Nanobody design against the TUDOR domain of a hypervirulence associated protein

A site rich in serine, histidine, lysine and arginine poses a problem of solvation. Its polar and charged groups are already well served by water, and a binder has to make up for whatever water it displaces. Such was the site on this target, Hypervirulence associated protein TUDOR domain-containing protein, of which the sequence below may be a single domain.

Target sequence: MAKNAKKSDDGLAKGDEVTWKSHGSTAEGTVERKITRRTEAAGRTVDASAEEPQYEVRSEKSGRSAVHKPSALRKK

Starting nanobody: EVQLVESGGGLVQPGRSLTLSCAASGFTFRYYDMGWYRQAPGKQRELVAAIVEGDPKYADSVKGRFTISRDNAKNSIYLQMNSLRPEDTALYYCAAEDPASDTYYWGQGTQVTVSS

Predicted complex (target, then binder):
């Protein structure tokens, strides 16, 4: 039987305001969705799972989408 | 396969200019923030300049002398280096940050040497 993944309780939900780093700069934005399966997002294949989810975020400044692991995001 | 290829380095006299180029492939270029870093012998790699969400940022030591630019149609970034000083001598690296893996992709670097 395949090991059923424990969902991470990372405290993130759609609409949360978050920050992340890019080349030492802090970016700000909003969580758009939780990704729990291999999918295409933000210009690349995102290899996520229920065990290791990732989050699509939208930058407040540019409106550009990005995908981050929960460890790279900080709630404001 | 992600590739970042720097070019344009060389030996120049103080006060002169150089333009570095970095050609990228293997990813959808417009989604990635790009930057230039440098490492002098015996020192840690440091940020020189980056374009983050379309906005350039610079290390204090290069402000007013260096200009970063980005051409999404050519999958390239550039670093115009004016008024070069001996302390700018370093191996210069192009970098792309993959936010989903919290890692960087690095080129092999191009050497800039500023000496009389």
């Amino acid at each position: 039987m395949a090991k059923n993944a424990k969902k991470s309780d990372d405290g993130l939900a759609k609409g949360d305001e978050v920050t992340w780093k890019s080349h030492g700069s802090t970016a700000e934005g909003t969580v758009e969705r939780k990704i729990t399966r291999r999918t295409e997002a933000a210009g690349r294949t995102v290899d996520a799972s229920a065990e290791e989810p990732q989050y699509e975020v939208r930058s407040e400044k540019s409106g550009r989408s990005a995908v981050h692991k929960p460890s790279a995001l900080r709630k404001k | 396969e992600v590739q970042l290829v720097e070019s344009g380095g060389g030996l120049v006299q103080p006060g002169r200019s150089l333009t570095l180029s970095c050609a990228a492939s293997g990813f959808t270029f417009r989604y990635y923030d790009m930057g230039w870093y440098r490492q002098a012998p015996g020192k840690q790699r440091e940020l020189v300049a980056a374009i983050v969400e379309g906005d350039p940022k610079y290390a204090d030591s290069v402000k007013g002398r260096f200009t970063i630019s980005r051409d999404n149609a050519k999958n390239s970034i550039y670093l115009q280096m004016n008024s070069l000083r001996p302390e700018d001598t370093a191996l210069y690296y192009c970098a792309a940050e993959d936010p989903a893996s919290d890692t960087y992709y690095w080129g092999q670097g191009t050497q800039v040497t500023v000496s009389s």

All structures and changes in binding described here were predicted by a computational model, and none was observed experimentally. Residues were numbered sequentially along each chain, not by an antibody scheme. Each trial made one mutation in the parent, meaning the best design up to that point, and was compared with it.

1. Aspartate 55 to tryptophan changed a residue in the binder's CDR2 that formed a salt bridge with target Lys61. The mutation was predicted to weaken binding and was not kept. The variant could not be placed reliably on the target, so its contacts were unknown. A plausible cause was the exchange of the lysine's charge partner for a bulky, neutral ring.

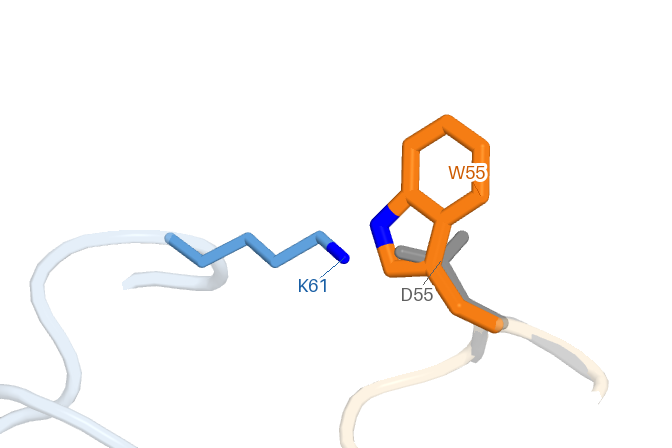
Aspartate 55 to tryptophan near target Lys61, with the variant laid onto the parent's pose, the old side chain in gray, the new one in orange and the target residue in blue. Dashes in these pictures mark polar contacts in a single prediction; the description keeps to bonds found in a majority of the models.

2. In CDR1, threonine 28 to glutamine replaced a residue that lay against target Gly43 and hydrogen-bonded to its backbone. Predicted affinity was essentially unchanged, and the parent was retained. Both side chains can donate a hydrogen bond, but the variant's pose was too uncertain to show whether glutamine took over that role.

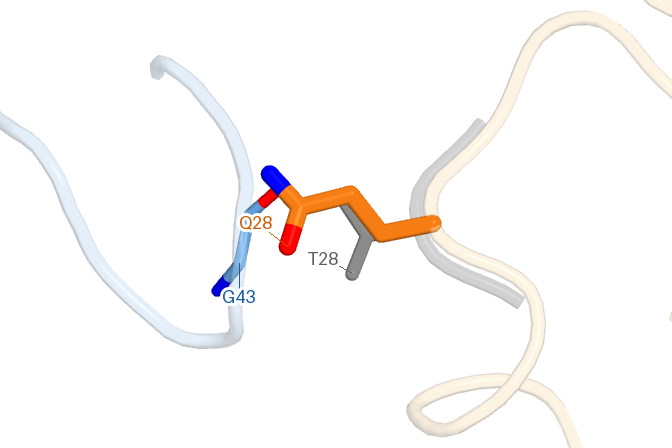
Threonine 28 to glutamine in the binder, beside target Gly43.

3. Glutamate 97 to valine altered a CDR3 residue that rested on target Ser22 and His23 and hydrogen-bonded to the backbone of His23. The modelled interaction got weaker, so glutamate stayed. No dependable pose emerged. Valine is short and branched, with no polar group, and it may have been unable to reach the surface that glutamate covered.

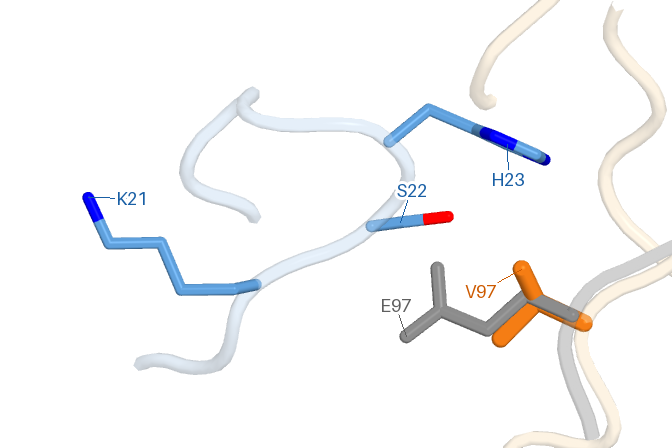
Glutamate 97 to valine, shown with target Lys21, Ser22 and His23.

4. The binder's Ala50, in CDR2, sat against target His23. When the mutation alanine 50 to methionine was made, predicted affinity decreased, and the variant was dropped. Its binding geometry was unresolved, but one reading was that the space beside the histidine suited a methyl group and could not hold a longer chain.

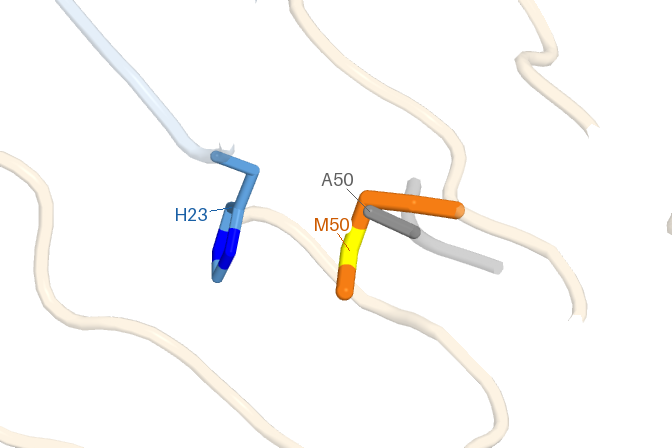
Alanine 50 to methionine, next to target His23.

5. Aspartate 55 to phenylalanine returned to the CDR2 partner of target Lys61. This was predicted to weaken binding, and the parent stood. The model gave no trustworthy placement. Since phenylalanine is smaller than tryptophan and also fared poorly, the missing negative charge was a likely common cause, although both rings also added bulk.

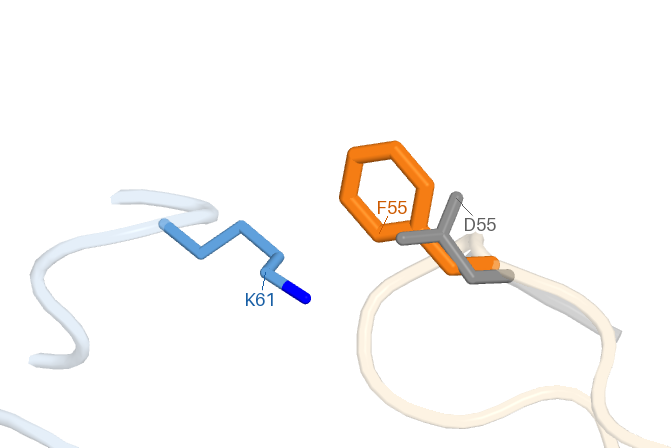
Aspartate 55 to phenylalanine, with target Lys61.

6. Glutamate 53 to leucine replaced a CDR2 residue that hydrogen-bonded to target Ser59 and Ser62 and leaned on the latter. The modelled interaction became weaker, and the mutation was discarded. Leucine's contacts could not be established. Its hydrocarbon side chain cannot accept hydrogen bonds, so it probably left the two serines without a partner.

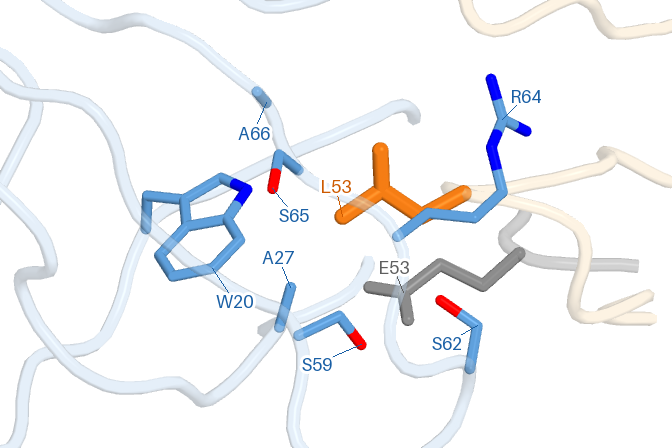
Glutamate 53 to leucine among target residues including Trp20, Ser59, Ser62 and Arg64.

7. Glycine 35 to leucine added a side chain at a CDR1 position that only grazed target His23. Predicted affinity fell, and glycine was kept. There was no reliable complex to inspect. Slight contact need not mean spare room, and leucine may have crowded either the histidine or neighbouring residues of the nanobody.

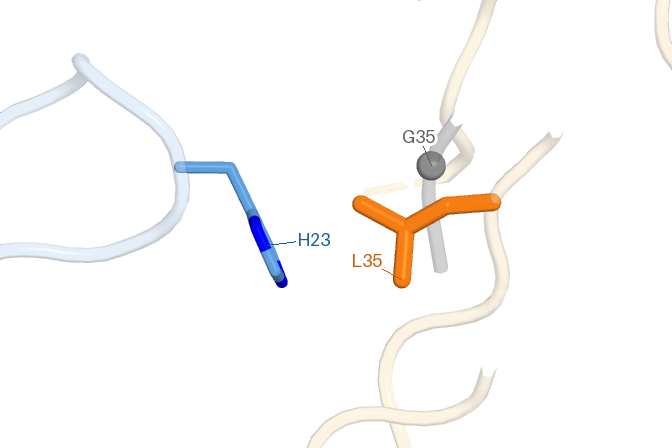
Glycine 35 to leucine, near target His23.

8. In CDR3, alanine 100 to leucine enlarged a residue that touched target Val67 and shared a backbone-to-backbone hydrogen bond with it. The mutation was predicted to weaken binding, leaving the starting design as the parent. The variant's pose was uncertain. Backbone pairing requires two chains to approach closely, which a larger side chain might have hindered.

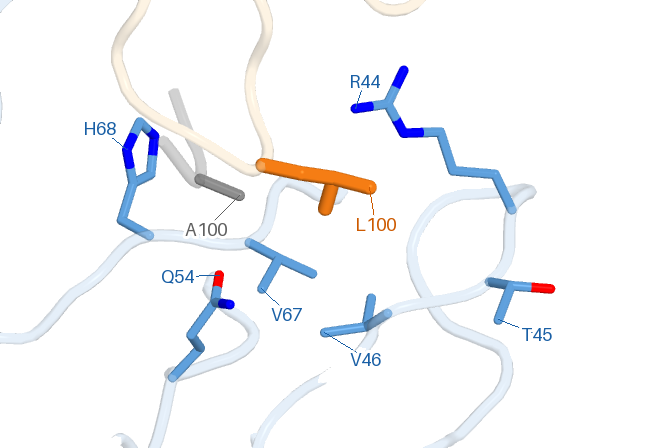
Alanine 100 to leucine, with target residues including Arg44, Gln54, Val67 and His68.

9. Glutamate 97 to tyrosine put a phenol ring in place of the CDR3 residue that contacted target Ser22 and His23 and hydrogen-bonded to the His23 backbone. Predicted affinity increased greatly, and this variant became the parent. Tyr97 lay against the same two residues without that hydrogen bond. Elsewhere, binder Glu53 gained a salt bridge with target Arg64, and binder Pro99 gained a backbone-to-backbone hydrogen bond with target Lys69. Binder Lys57 lost its hydrogen bonds to target Ser25 and the His23 backbone. The spread of these changes suggested that tyrosine helped the whole nanobody settle differently on the site.

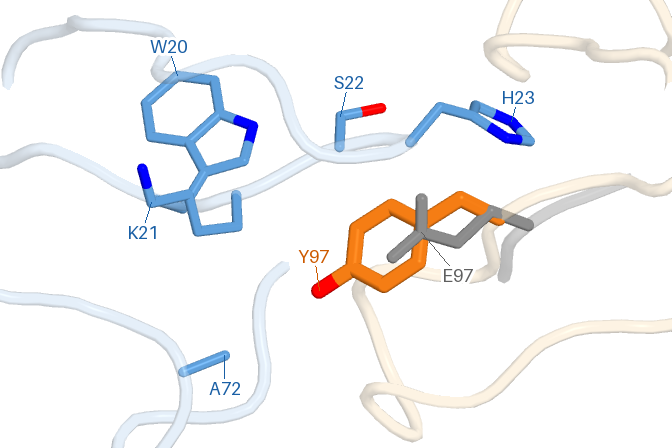
Glutamate 97 to tyrosine, with target Trp20, Lys21, Ser22, His23 and Ala72.

10. Aspartate 55 to tryptophan was tried in the Tyr97 parent, where the aspartate still formed its salt bridge with target Lys61. The modelled interaction got much weaker, and the mutation was rejected. Trp55 made no consistent contact with the target. The binder also lost the salt bridge from Glu53 to target Arg64 and the hydrogen bond from the Ala100 backbone to target Gln54, although its Lys57 regained a bond to target Ser25. The charge pair at position 55 therefore seemed to help steady contacts beyond its own.

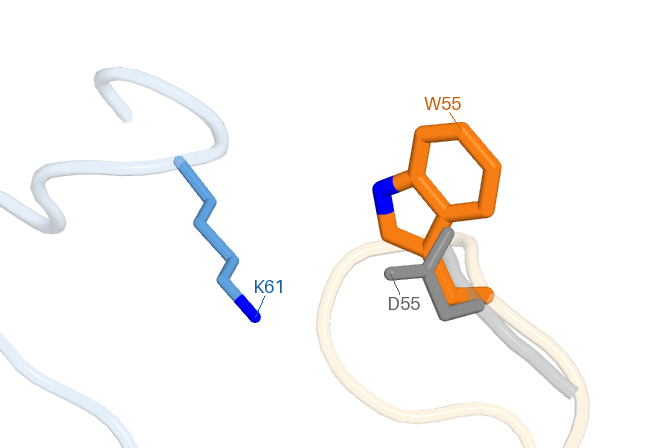
Aspartate 55 to tryptophan, beside target Lys61.

11. Valine 52 to threonine changed a CDR2 residue nestled against target Ser22, His23 and Ser25. Predicted affinity decreased sharply, so valine remained. The variant had no well-defined pose. Threonine has nearly the shape of valine, with a hydroxyl in place of one methyl, which suggested that this spot needed a nonpolar surface despite its polar neighbours.

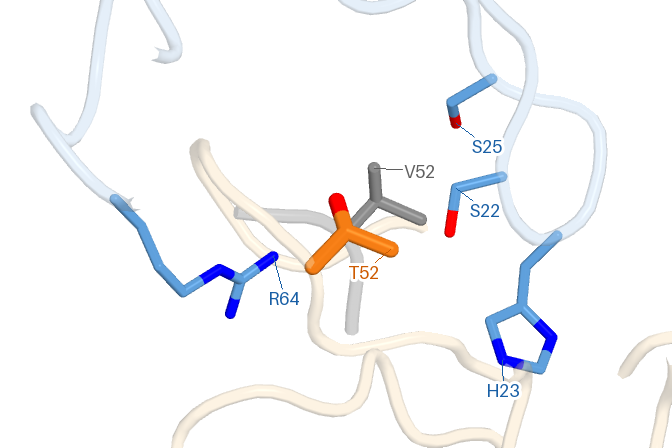
Valine 52 to threonine, with target Ser22, His23, Ser25 and Arg64.

12. Tyrosine 31 to threonine removed a CDR1 ring that, in this parent, lay across target Ala42, Gly43 and Arg64. The mutation was predicted to weaken binding greatly and was not carried forward. Thr31 only brushed Arg64. Hydrogen bonds also disappeared between binder Thr28 and target Gly43, binder Pro99 and target Lys69, and binder Ala100 and target Gln54. The broad ring probably acted as a brace that helped hold both CDR1 and CDR3 against the target.

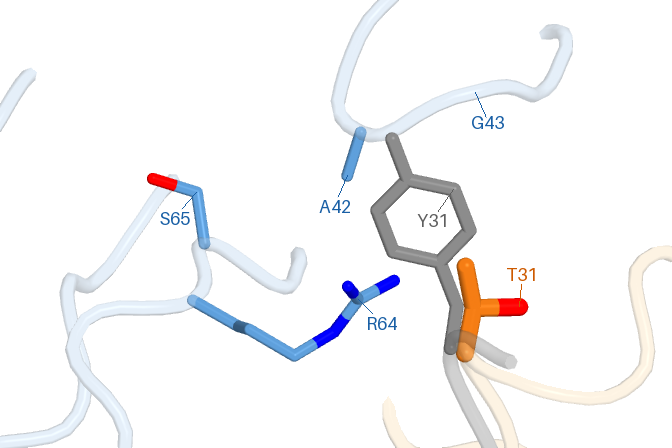
Tyrosine 31 to threonine, with target Ala42, Gly43, Arg64 and Ser65.

13. Serine 101 to methionine lengthened a CDR3 residue in marginal contact with target Lys69. The modelled interaction weakened, and the parent was unchanged. Methionine likewise hardly reached the lysine, while binder Lys57 gained a hydrogen bond to target Ser25. These contacts did not explain the result.

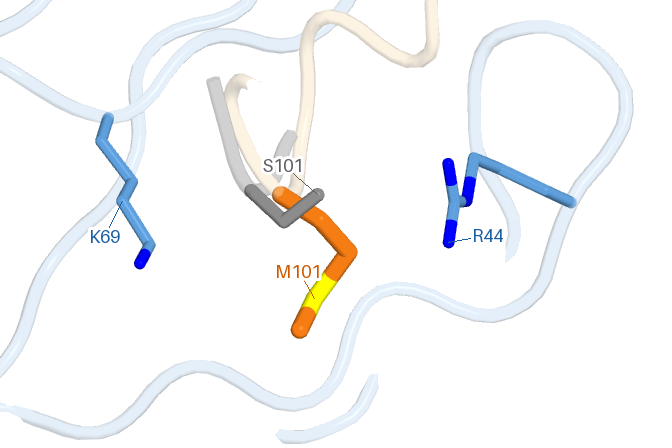
Serine 101 to methionine, with target Arg44 and Lys69.

14. Tyrosine 97 to phenylalanine removed only the hydroxyl from the CDR3 ring lying on target Ser22 and His23. A large decrease in predicted affinity followed, and tyrosine was retained. The variant could not be positioned with confidence. Together with the valine result, this implied that a nonpolar side chain, even an aromatic one, was not enough here. The hydroxyl appeared to matter, although no hydrogen bond from it to the target was identified.

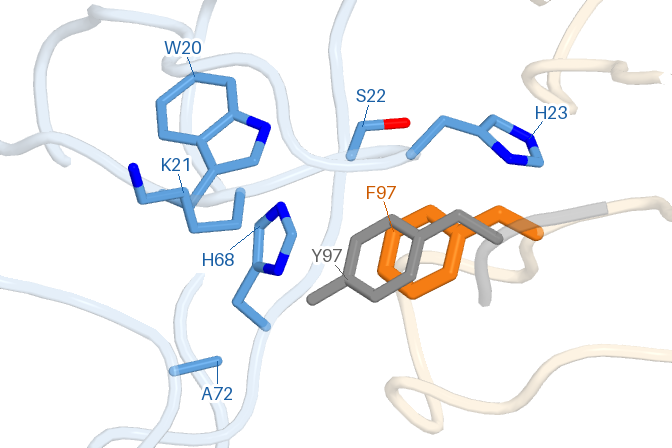
Tyrosine 97 to phenylalanine, with target residues including Trp20, Ser22, His23 and His68.

15. Valine 52 to isoleucine added one carbon to the CDR2 side chain that met target Ser22, His23 and Ser25. The modelled interaction became far weaker, and the variant was set aside. Ile52 still touched Ser22 and His23 but no longer Ser25, and binder Glu53 lost its salt bridge with target Arg64. The extra bulk may have displaced CDR2. Read alongside threonine, this pointed to a position sensitive to size as well as polarity.

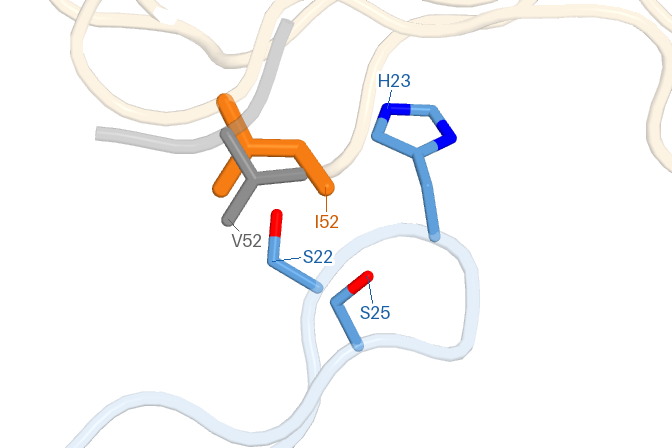
Valine 52 to isoleucine, with target Ser22, His23 and Ser25.

16. At the base of CDR3, alanine 95 to tyrosine placed a large ring where a small residue had scarcely met target His23. This was predicted to weaken binding severely, so alanine stayed. No credible pose was obtained. As at binder positions 35 and 50, there was probably too little room near the histidine for a much larger side chain.

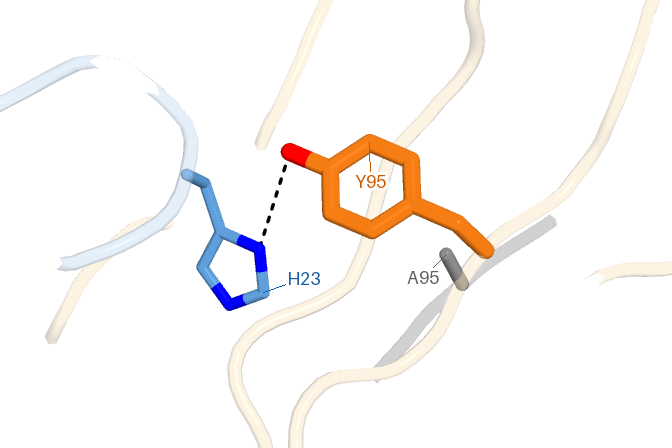
Alanine 95 to tyrosine, near target His23.

17. Proline 99 to aspartate changed a CDR3 residue that rested on target His68 and made a backbone-to-backbone hydrogen bond with target Lys69. The modelled interaction got stronger, and the mutation was kept. Asp99 gave up the Lys69 bond but formed a salt bridge with target Arg44, lay along target Ala66, Val67 and His68, and hydrogen-bonded to the Val67 backbone. The backbone of binder Tyr31 gained a hydrogen bond to target Arg64, and binder Tyr32 came against target Arg44, while binder Asp102 lost contact with target Ala72. The added charge pair was a likely reason for the gain, though freeing the loop from proline's ring may also have helped.

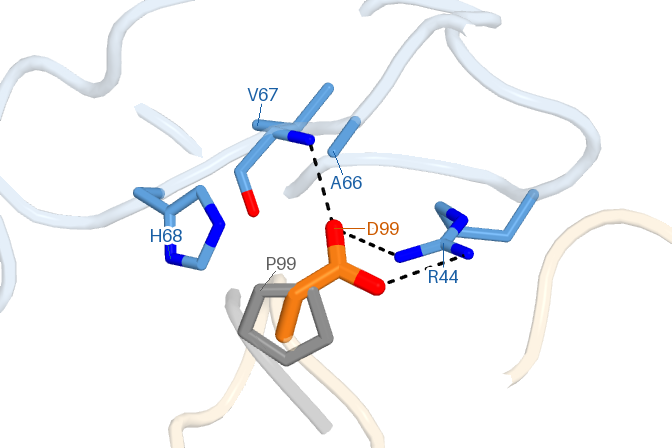
Proline 99 to aspartate, with target Arg44, Ala66, Val67 and His68.

The best design overall carried two mutations, glutamate 97 to tyrosine and proline 99 to aspartate. Its predicted affinity was far higher than that of the starting nanobody, and its interface was modelled with confidence.

Final nanobody: EVQLVESGGGLVQPGRSLTLSCAASGFTFRYYDMGWYRQAPGKQRELVAAIVEGDPKYADSVKGRFTISRDNAKNSIYLQMNSLRPEDTALYYCAAYDDASDTYYWGQGTQVTVSS

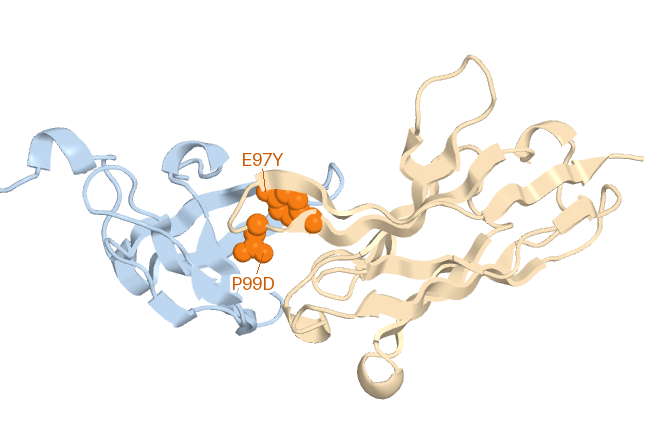
The whole final complex, with the target in pale blue, the binder in pale orange and the side chains that differ from the start, Tyr97 and Asp99, as orange spheres.

The predictions favored a binder that fitted closely around target Ser22 and His23. Binder position 97 did best with tyrosine, hydroxyl included, and position 52 with valine, for which neither a polar counterpart nor a slightly larger side chain could substitute. Small residues were preferred at binder positions 35, 50 and 95. Binder Asp33, Tyr37 and Tyr104 also hydrogen-bonded to this part of the target in the final model, but their importance was not tested.

Around that centre, the predictions favored acidic side chains facing the target's basic ones: binder Glu53 for target Arg64 and the nearby serines, binder Asp55 for target Lys61, and binder Asp99, alongside the untested Asp98, for target Arg44. They also favored the broad ring of Tyr31 in CDR1 and a small residue at binder position 100, where the two backbones paired. The changes to avoid were trading the carboxylates at 53 and 55 for hydrophobic groups, adding bulk at the small positions around target His23, and assuming that a conservative substitution at 52 or 97 would be harmless.